The target is a sensor histidine kinase from Acidisarcina polymorpha, or possibly one domain of it. Such proteins relay signals by phosphorylating one of their own histidines.

Target sequence: MLQNAITKTGSLTARSFPNVPRNDPAPESLIAVGRMVAFISHDLRQPLSAILANAEFLSRSDLSEVQRFAYYQEIRRDIYRINELIGYLLECSKGR

The site considered here lies on the target's helices and mixes two kinds of surface. One is greasy, built from Met36, Phe39, Ile40, Leu85, Tyr88, Leu89 and Cys92. The other is charged, with acidic Asp43, Glu74 and Glu84 close to basic Arg35, Arg77 and Arg81. Structures and binding outcomes alike are model predictions here, not laboratory results.

The binder is a minibinder of 86 residues.

Starting sequence: PRRSTPGERAAKREAFDRADTHLRNAILDAMMNSDDPEGREERLRAVEDAFEDLERAARELDPEDREEARRHIESRREDLREYLYP

Predicted starting complex, target first:
């Protein structure tokens, strides 16, 4: 039994041969996209929040040169992480 | 008891970030291909290997950088639960 009926969703056109009525593959597709958007959004929020916090620290007038440079380097690190994610997503979106 | 230079510390943090990028990309790849069972085991193994690499990179960090890394690894563990092991 199996049938692998449950696993048929993995075949080439399995997403069009569902256990689910064939008239509604779109909900599964939208759910998958939604989960990816949620993951990406979550992953972007952390470095963006860190950039804002470090930028606020940079606005303080009582920083030493060493402290100021450290906050600057943290911002660069966070920007690099964002750029890596965006670059990867752009490669994926171009049909790769 | 030798201390890291600023350059050595930065290189260790960069290695951690690189390991995390590899893990994140592996998670995304597994999510994008969730409808293809033929490579599923291999993709999940790649995620697990990348996670182990991230943990290894965290252990090599200077002590002052380890708490941030620990929190990030914990967040990635939650990502695995939420997005790959529903």
């Amino acid at each position: 039994m199996l049938q692998n009926a449950i696993t048929k969703t993995g075949s080439l056109t399995a997403r069009s041969f569902p256990n689910v009525p064939r008239n509604d593959p779109a909900p599964e597709s939208l759910i998958a996209v939604g989960r990816m958007v949620a993951f990406i959004s979550h992953d972007l929020r952390q470095p963006l929040s860190a950039i804002l916090a470090n930028a606020e620290f940079l606005s303080r007038s009582d920083l030493s040169e060493v402290q100021r440079f450290a906050y600057y380097q943290e911002i660069r690190r966070d920007i690099y992480r964002i750029n890596e994610l965006i670059g990867y997503l752009l490669e994926c979106s171009k049909g790769r | 008891p030798r201390r890291s230079t600023p350059g050595e510390r930065a290189a260790k943090r960069e290695a951690f970030d690189r390991a995390d990028t590899h893990l994140r990309n592996a998670i995304l790849d597994a999510m994008m291909n969730s409808d293809d069972p033929e490579g599923r085991e291999e993709r999940l193994r790649a995620v697990e290997d990348a996670f182990e690499d991230l943990e290894r990179a965290a252990r090599e960090l200077d002590p002052e950088d380890r708490e941030e890394a620990r929190r990030h690894i914990e967040s990635r563990r939650e990502d695995l639960r939420e997005y790959l092991y529903p």

Its helix 1 and helix 3 face the target. On helix 1, Arg13, Asp17 and Arg24 form salt bridges, while Ile27, Leu28, Met31 and Met32 cover the greasy patch. Helix 3 adds salt bridges from Glu68 and Arg76, and contacts from Asp79 and Tyr83. Each step below changes the best design so far.

### Step 1: Arg13, Met31 and Met32

Three mutations were combined: Arg13 to Ile, Met31 to Phe and Met32 to Gln. Arg13 formed a salt bridge with the target's Glu74 and lay along Arg77 despite the like charge. Met31 rested on Arg35, Met36 and Phe39, and Met32 on Met36, Tyr88 and Cys92.

Carrying these mutations, the complex was predicted to be far less stable than the best design so far, which remained the starting design. The model could not place the variant reliably, so its new contacts are unknown. One likely factor is that Ile13 has no charge to offer Glu74.

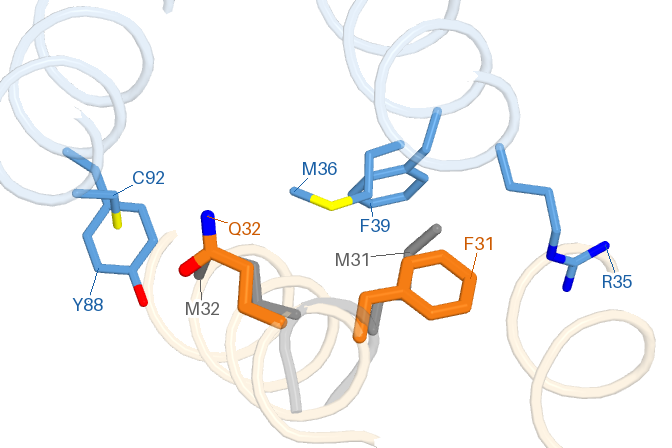
Met31 to Phe and Met32 to Gln, old side chains gray and new ones orange, laid onto the earlier pose with the target's Arg35, Met36, Phe39, Tyr88 and Cys92 in blue. Throughout, dashed lines are the polar contacts of just the one model drawn; the text follows the consensus of the predictions, so the two can differ.

### Step 2: Asp35, Asp36 and Arg76

The mutations were Asp35 to Asn, Asp36 to Tyr and Arg76 to Pro. The two loop aspartates had no steady contact with the target, whereas Arg76, on helix 3, formed a salt bridge with the target's Asp43.

With these swapped in, the binder was predicted to end up far weaker, and the starting design was kept. No dependable pose emerged. Pro76 is the likeliest culprit, since proline disrupts helices and carries no charge for Asp43, but the three were not tested apart.

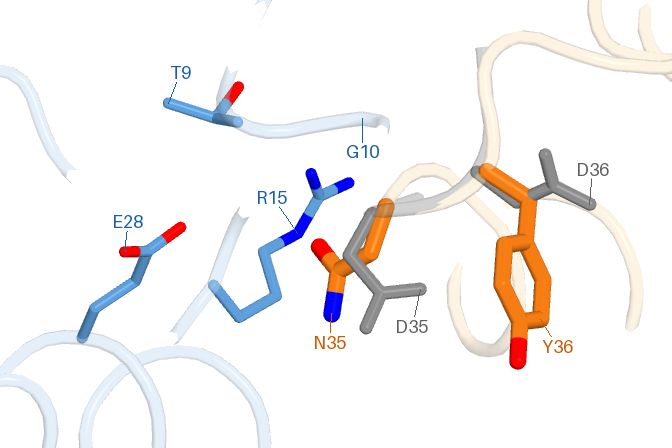
Asp35 to Asn and Asp36 to Tyr, laid onto the earlier pose, with the target's Thr9, Gly10, Arg15 and Glu28.

### Step 3: Met31, Glu82 and Pro86

Here Met31 became Tyr, Glu82 became Met and Pro86 became Asp. Met31 sat on Arg35, Met36 and Phe39 of the target; Glu82 and Pro86 only grazed Arg35.

With this set, the binder was expected to bind far less tightly than the starting design, which stayed in place. Tyr31 kept Arg35 and Phe39 but not Met36, Met82 reached His42, and Asp86 touched nothing steadily. The whole pose shifted: the binder's Asp35 gained a salt bridge with Arg35, while Leu28 lost Ile40, Met32 lost Cys92 and Asp79 lost Phe39. The thinner greasy contact probably contributed.

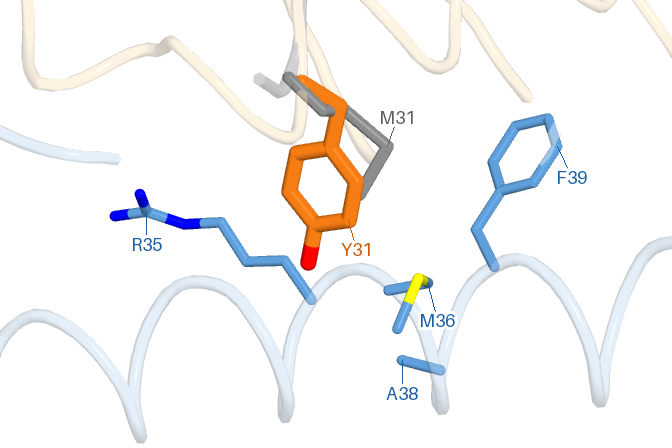
Met31 to Tyr, with the target's Arg35, Met36, Ala38 and Phe39.

### Step 4: Asn25, Met31 and Tyr83

The binder was altered by Asn25 to Met, Met31 to Tyr and Tyr83 to Val. Asn25 lay against the target's Tyr88, and Met31 against Arg35, Met36 and Phe39. Tyr83 touched Arg35, Ala38 and Phe39, and its backbone hydrogen-bonded to Arg35.

The predicted grip on the target was greatly loosened, and the starting design was retained. The variant's pose could not be trusted, so the contacts do not show which change mattered most. Val83 is much smaller than Tyr, and lost coverage is one possible reason.

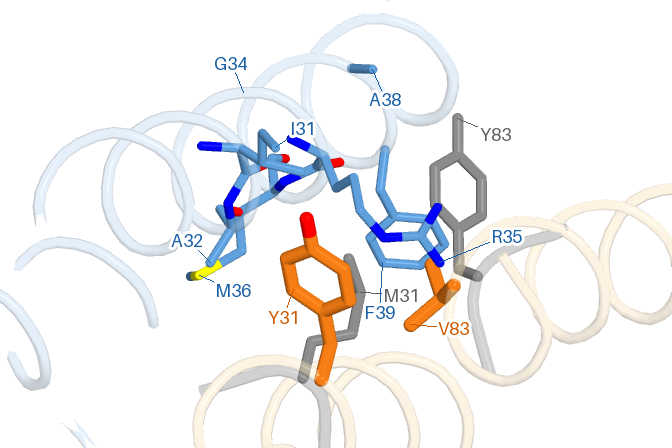
Met31 to Tyr and Tyr83 to Val, laid onto the earlier pose, with the target's Ile31, Ala32, Gly34, Arg35, Met36, Ala38 and Phe39.

### Step 5: Arg13 and Asp36

Two mutations were paired: Arg13 to Tyr and Asp36 to Leu. Arg13 held the target's Glu74 through a salt bridge and lay along Arg77; Asp36, in the loop, touched nothing steadily.

Carrying them, the complex was predicted to be far less stable than the starting design, still the best so far. Tyr13 stayed against Arg77 and hydrogen-bonded to Arg77 and Arg81, yet the salt bridge to Glu74 was gone, as was the one between the binder's Asp17 and Arg77. Leu36 made no steady contact either. The likely reason is that new hydrogen bonds did not make up for two lost charge pairs.

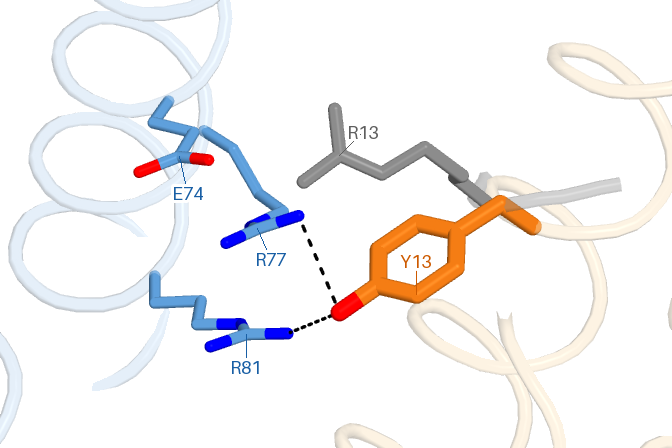
Arg13 to Tyr, with the target's Glu74, Arg77 and Arg81.

### Step 6: Arg24 and Ile27

The pair was Arg24 to Met and Ile27 to Leu, both on helix 1. Arg24 formed a salt bridge with the target's Asp43 and lay against Phe39, Asp43 and Leu85. Ile27 sat on Phe39.

Swapping in both was predicted to give a far weaker binder, so the starting design stood. The pose was too uncertain to interpret. Met24 can still cover greasy surface but cannot pair with Asp43, and that is the likelier problem, Leu27 being so similar to Ile.

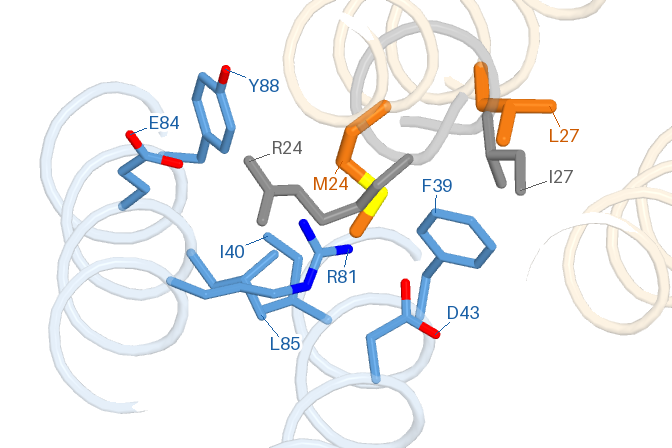
Arg24 to Met and Ile27 to Leu, with the target's Phe39, Ile40, Asp43, Arg81, Glu84, Leu85 and Tyr88.

### Step 7: Asp35 and Tyr83

Asp35 was changed to Gln and Tyr83 to Leu. Asp35 had no steady partner on the target. Tyr83 lay on Arg35, Ala38 and Phe39, with a backbone hydrogen bond to Arg35.

With both mutations, the binder was expected to bind more tightly, and the pair was carried forward as the best design so far. The contacts do not explain this. Leu83 made no steady contact, Gln35 only brushed Glu28 and Ser29, and the pose shifted so that the binder's Asp79 came near the target's Asp43, a like charge. Neither mutation can be credited alone.

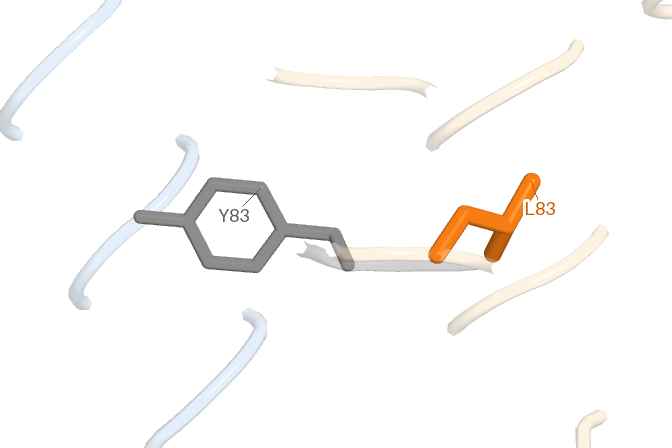
Tyr83 to Leu, with the old binder laid onto the new pose and no target residue close enough to be drawn.

### Step 8: Phe16 and Arg76

The binder, now with Gln35 and Leu83, was altered by Phe16 to Lys and Arg76 to Val. Phe16 just reached the target's Arg77, and Arg76 formed a salt bridge with Asp43.

Its predicted grip was greatly loosened, and the Gln35 and Leu83 design was kept. No reliable pose was found. Both changes plausibly hurt: Lys16 would bring positive charge towards Arg77, and Val76 has none for Asp43.

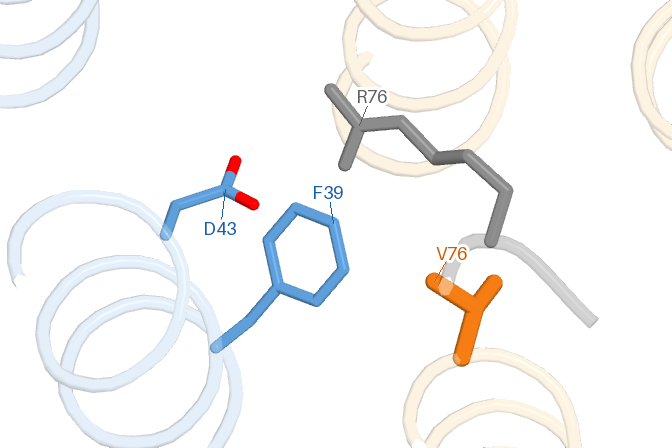
Arg76 to Val, with the target's Phe39 and Asp43.

### Step 9: Arg13, Leu44 and Pro86

Three mutations were made: Arg13 to Trp, Leu44 to His and Pro86 to Asp. Arg13 paired with the target's Glu74 and lay along Arg77, Pro86 rested on Arg35, and Leu44, on helix 2, touched nothing steadily.

Carrying them, the complex was predicted to be far less stable than the best design so far, which did not change. Its pose was not dependable. As with Ile and Tyr at this position, Trp13 cannot form a salt bridge with Glu74, which probably counted against it.

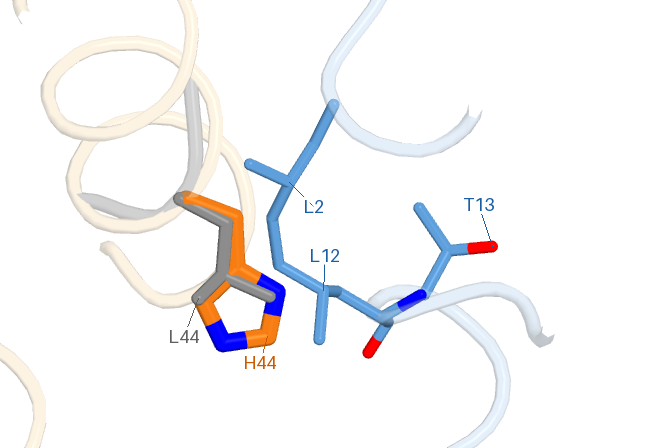
Leu44 to His, laid onto the earlier pose, with the target's Leu2, Leu12 and Thr13.

### Step 10: Glu48 and Leu84

Glu48 was changed to Met and Leu84 to Val. Neither original residue, one on helix 2 and one on helix 3, had a steady contact with the target.

With both swapped in, the binder was predicted to bind about as well as the best design so far, so neither was carried forward. The new residues touched nothing steadily. Elsewhere, the binder's Asp29 gained a hydrogen bond to Tyr88, and Asp79 moved away from Asp43. Positions away from the interface plausibly tolerate such changes.

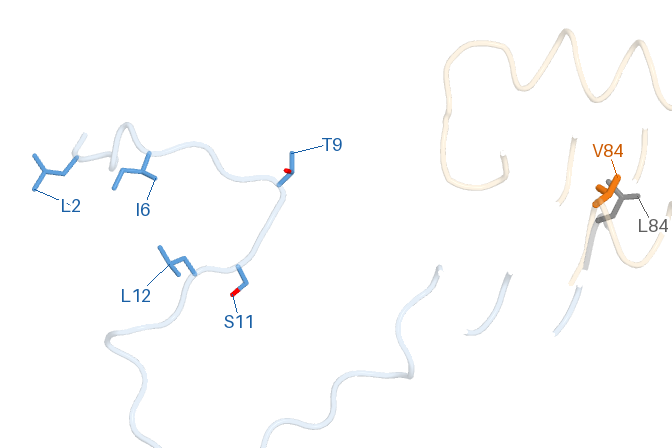
Leu84 to Val, with the target's Leu2, Ile6, Thr9, Ser11 and Leu12.

### Step 11: Arg24, Arg45 and Ser75

The set was Arg24 to Tyr, Arg45 to Met and Ser75 to Glu. Arg24 lay against Phe39, Asp43 and Leu85 of the target, Ser75 came just within reach of His42, and Arg45 had no steady contact.

With these, the binder was expected to bind far less tightly, and the best design so far was unchanged. The model settled on no clear pose. Losing the positive charge beside Asp43 may have contributed, but the three changes cannot be separated.

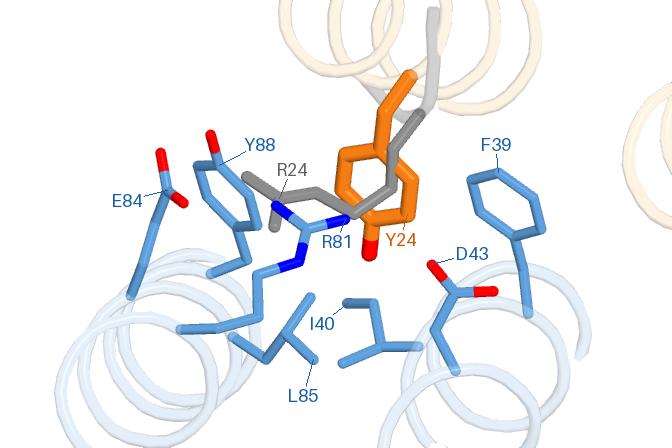
Arg24 to Tyr, with the target's Phe39, Ile40, Asp43, Arg81, Glu84, Leu85 and Tyr88.

### Step 12: Leu28, Gln35 and Leu84

The binder was altered by Leu28 to Lys, Gln35 to Tyr and Leu84 to Ile. Leu28 nestled against the target's Phe39, Ile40 and Tyr88. Gln35 merely brushed Glu28 and Ser29, and Leu84 had no steady contact.

The predicted grip was greatly loosened, leaving the best design so far as it was. The pose was unreliable. Lys28 is the leading suspect, because it would set a charge against a greasy, aromatic surface.

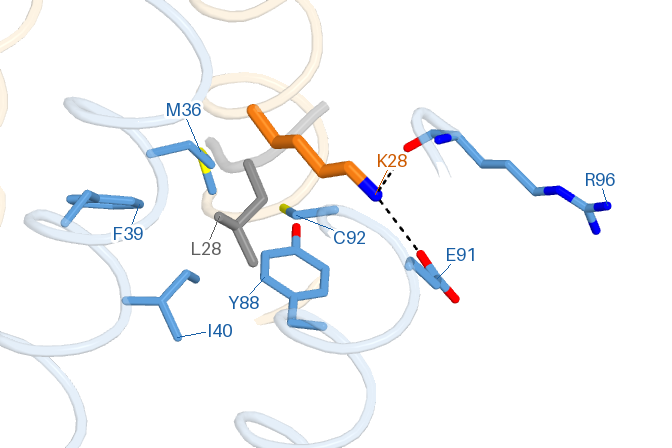
Leu28 to Lys, with the target's Met36, Phe39, Ile40, Tyr88, Glu91, Cys92 and Arg96.

### Step 13: Asn25, Asp36 and Leu44

Asn25 became His, Asp36 became Tyr and Leu44 became Asp. Asn25 touched the target's Tyr88 and hydrogen-bonded to it through its backbone; the other two residues had no steady contact.

Carrying all three, the complex was predicted to be more stable than the best design so far, and they joined Gln35 and Leu83 in the new best. His25 hydrogen-bonded to Glu84 and lay on Glu84 and Tyr88. Nearby, Thr21 met Glu84, while Arg24 left Phe39 but gained a salt bridge with Asp43 and a hydrogen bond to the backbone of Arg81. Tyr36 and Asp44 still touched nothing steadily. The polar, aromatic His25 plausibly helped, though it was not tested alone.

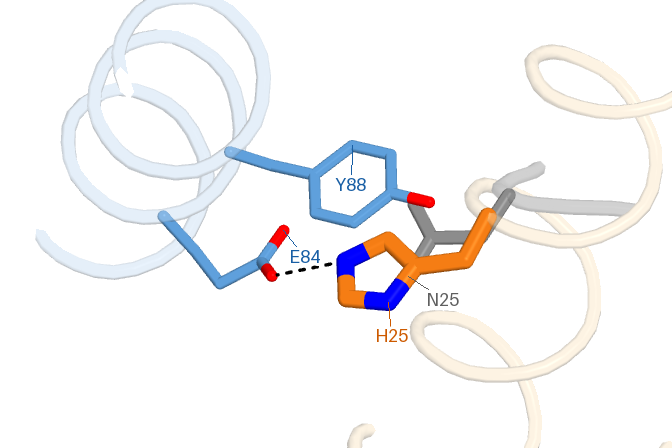
Asn25 to His, with the target's Glu84 and Tyr88.

### Step 14: Asp17, Glu68 and Leu80

The mutations were Asp17 to Glu, Glu68 to Asp and Leu80 to Pro. Asp17 formed a salt bridge with Arg77, lay on Arg81 and hydrogen-bonded to it through its backbone. Glu68 also paired with Arg77, though near the like-charged Glu74. Leu80 had no steady contact.

Swapping in all three was predicted to make a far weaker binder, and the best design so far held. No trustworthy pose resulted. The first two changes keep their charge, so the likelier cause is Pro80, which would disrupt helix 3.

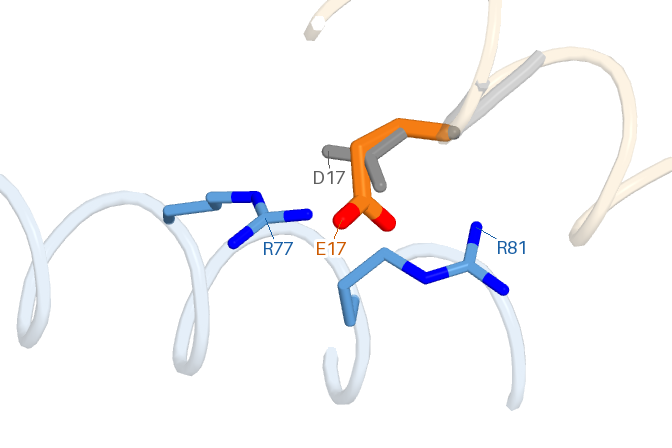
Asp17 to Glu, laid onto the earlier pose, with the target's Arg77 and Arg81.

### Step 15: Arg24, Arg76 and Glu82

Arg24 was changed to Gln, Arg76 to Tyr and Glu82 to Pro. Arg24 now formed salt bridges with Asp43 and Glu84, hydrogen-bonded to the backbone of Arg81 and lay on Leu85. Arg76 paired with Asp43, and the backbone of Glu82 hydrogen-bonded to Arg35.

With these mutations, the binder was expected to bind far less tightly, and nothing was carried forward. The pose was again unclear. A proline within helix 3 is a probable cause, and Tyr76 also gives up the charge facing Asp43.

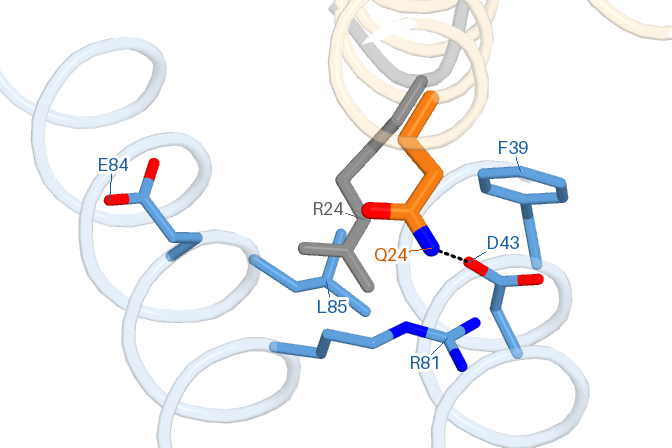
Arg24 to Gln, with the target's Phe39, Asp43, Arg81, Glu84 and Leu85.

### Step 16: Arg13, Glu48 and Pro86

The binder was altered by Arg13 to Leu, Glu48 to Asp and Pro86 to Leu. Arg13 paired with the target's Glu74 and lay along Arg77, Pro86 rested on Arg35, and Glu48 touched nothing steadily.

Its predicted grip was greatly loosened, so the best design so far remained. The model gave no firm placement. Leu13, like the other uncharged residues tried there, cannot pair with Glu74, the most plausible reason.

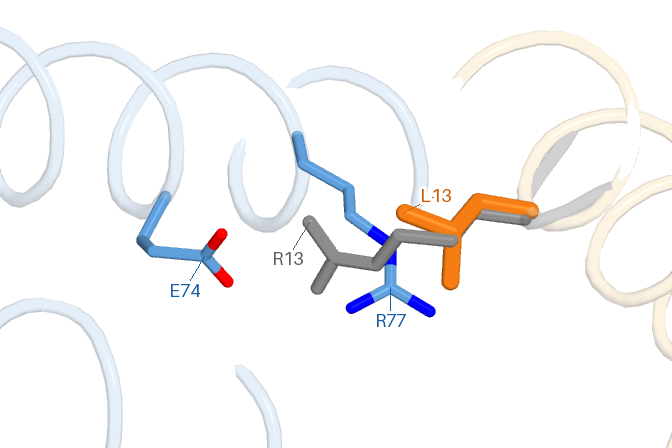
Arg13 to Leu, laid onto the earlier pose, with the target's Glu74 and Arg77.

### Step 17: Arg24 and Glu48

The two mutations were Arg24 to Trp and Glu48 to Met. Arg24 bridged to Asp43 and Glu84, hydrogen-bonded to the backbone of Arg81 and lay on Leu85; Glu48 had no steady contact.

Carrying them, the complex was predicted to be far less stable than the best design so far, which was kept. Trp24 spread over Phe39, Asp43, Leu85, Tyr88 and Leu89 and hydrogen-bonded to Asp43. However, Asp17 lost its backbone bond to Arg81, Thr21 its contact with Glu84, and His25 its hydrogen bond to Glu84. Met48 touched nothing and had been harmless in step 10, so suspicion falls on Trp24, whose bulk may have disturbed its neighbors.

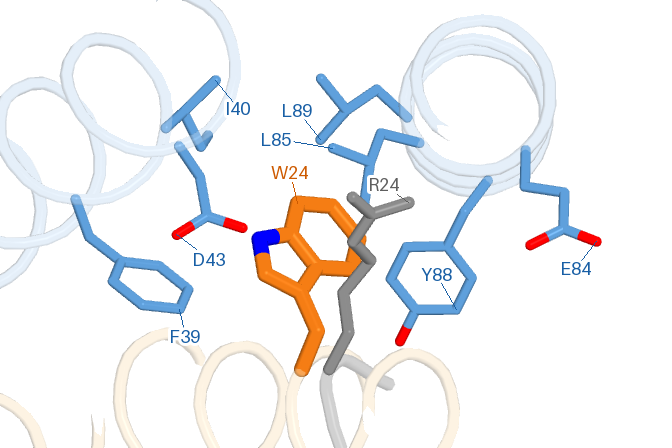
Arg24 to Trp, with the target's Phe39, Ile40, Asp43, Glu84, Leu85, Tyr88 and Leu89.

### Step 18: Asp17, Arg24 and His25

Three helix 1 mutations were combined: Asp17 to Leu, Arg24 to Ala and His25 to Ser. Asp17 paired with Arg77, Arg24 with Asp43 and Glu84, and His25 hydrogen-bonded to Glu84 while lying on Tyr88.

With all three swapped in, the binder was predicted to be far weaker, and the best design so far stood. No confident placement was obtained. The set removes two charges and an aromatic ring from the interface, which likely explains the loss without ranking the three.

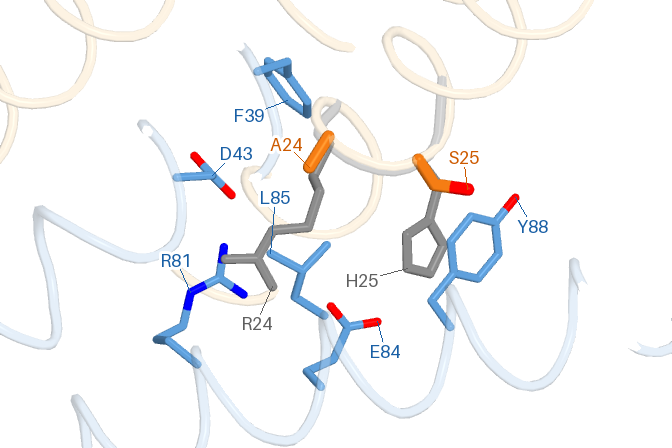
Arg24 to Ala and His25 to Ser, laid onto the earlier pose, with the target's Phe39, Asp43, Arg81, Glu84, Leu85 and Tyr88.

### Step 19: Arg24, Leu84 and Tyr85

Arg24 was changed to Gln, Leu84 to Asp and Tyr85 to Arg. Arg24 held Asp43 and Glu84 by salt bridges, Leu84 just reached Ile6, and Tyr85 had no steady contact.

With these, the binder was expected to bind about as tightly as the best design so far, which was not replaced. Gln24 hydrogen-bonded to Asp43 and lay on Phe39 and Leu85. Asp84 touched nothing steadily, and Arg85 came near Arg35. Three contacts disappeared: His25 with Glu84, Leu28 with Leu89, and Ser75 with His42. Gln24 is polar and long enough to keep Asp43, which may be why it was tolerated here.

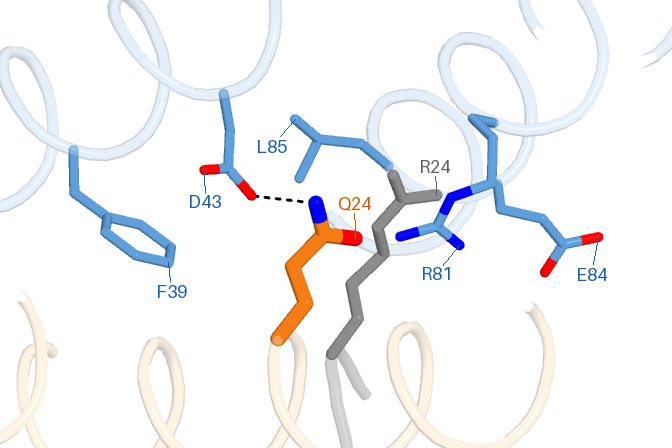
Arg24 to Gln, with the target's Phe39, Asp43, Arg81, Glu84 and Leu85.

### The design that resulted

The overall best was the design from step 13, predicted to bind better than the starting design. It carries Asn25 to His, Asp35 to Gln, Asp36 to Tyr, Leu44 to Asp and Tyr83 to Leu.

Final sequence: PRRSTPGERAAKREAFDRADTHLRHAILDAMMNSQYPEGREERDRAVEDAFEDLERAARELDPEDREEARRHIESRREDLRELLYP

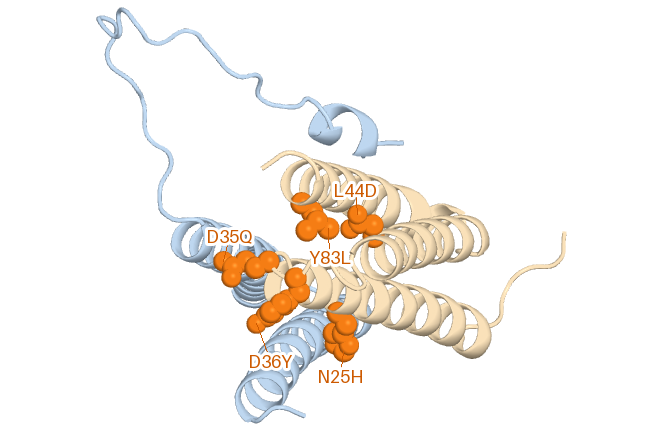
The whole final complex, target pale blue and binder pale orange, with the side chains that differ from the start as orange spheres.

### What this target wants from a binder

The predictions favor a helix 1 that matches the target's charges at one end and its greasy patch at the other. At position 13 they favor Arg, facing Glu74: Ile, Tyr, Trp and Leu all appeared in much weaker variants. Asp17 and Glu68 suit Arg77, though their replacements were tested only in company. Position 24 favors a long polar residue that can reach Asp43. Arg served well and Gln was tolerated once, while Met, Tyr, Trp and Ala came with large losses. At position 25, His beside Glu84 and Tyr88 accompanied a gain, and Met and Ser accompanied losses.

Further along, Ile27, Leu28, Met31 and Met32 cover Phe39, Met36, Ile40, Tyr88 and Cys92. The predictions favor keeping them greasy, and even the aromatic Phe and Tyr at 31 came with losses.

On helix 3, they favor Arg76 opposite Asp43, and advise against proline, which featured in failures at 76, 80 and 82. Leu83 accompanied a gain and Val83 a loss, for reasons the contacts leave open. Pro86, in the loop beside Arg35, is best left alone, since all three sets that replaced it fell far behind.

Positions 48 and 84 seem freer, as some changes there cost nothing. The benefits seen with Gln35, Tyr36 and Asp44 remain uncertain, because each arrived alongside other mutations and made little or no contact.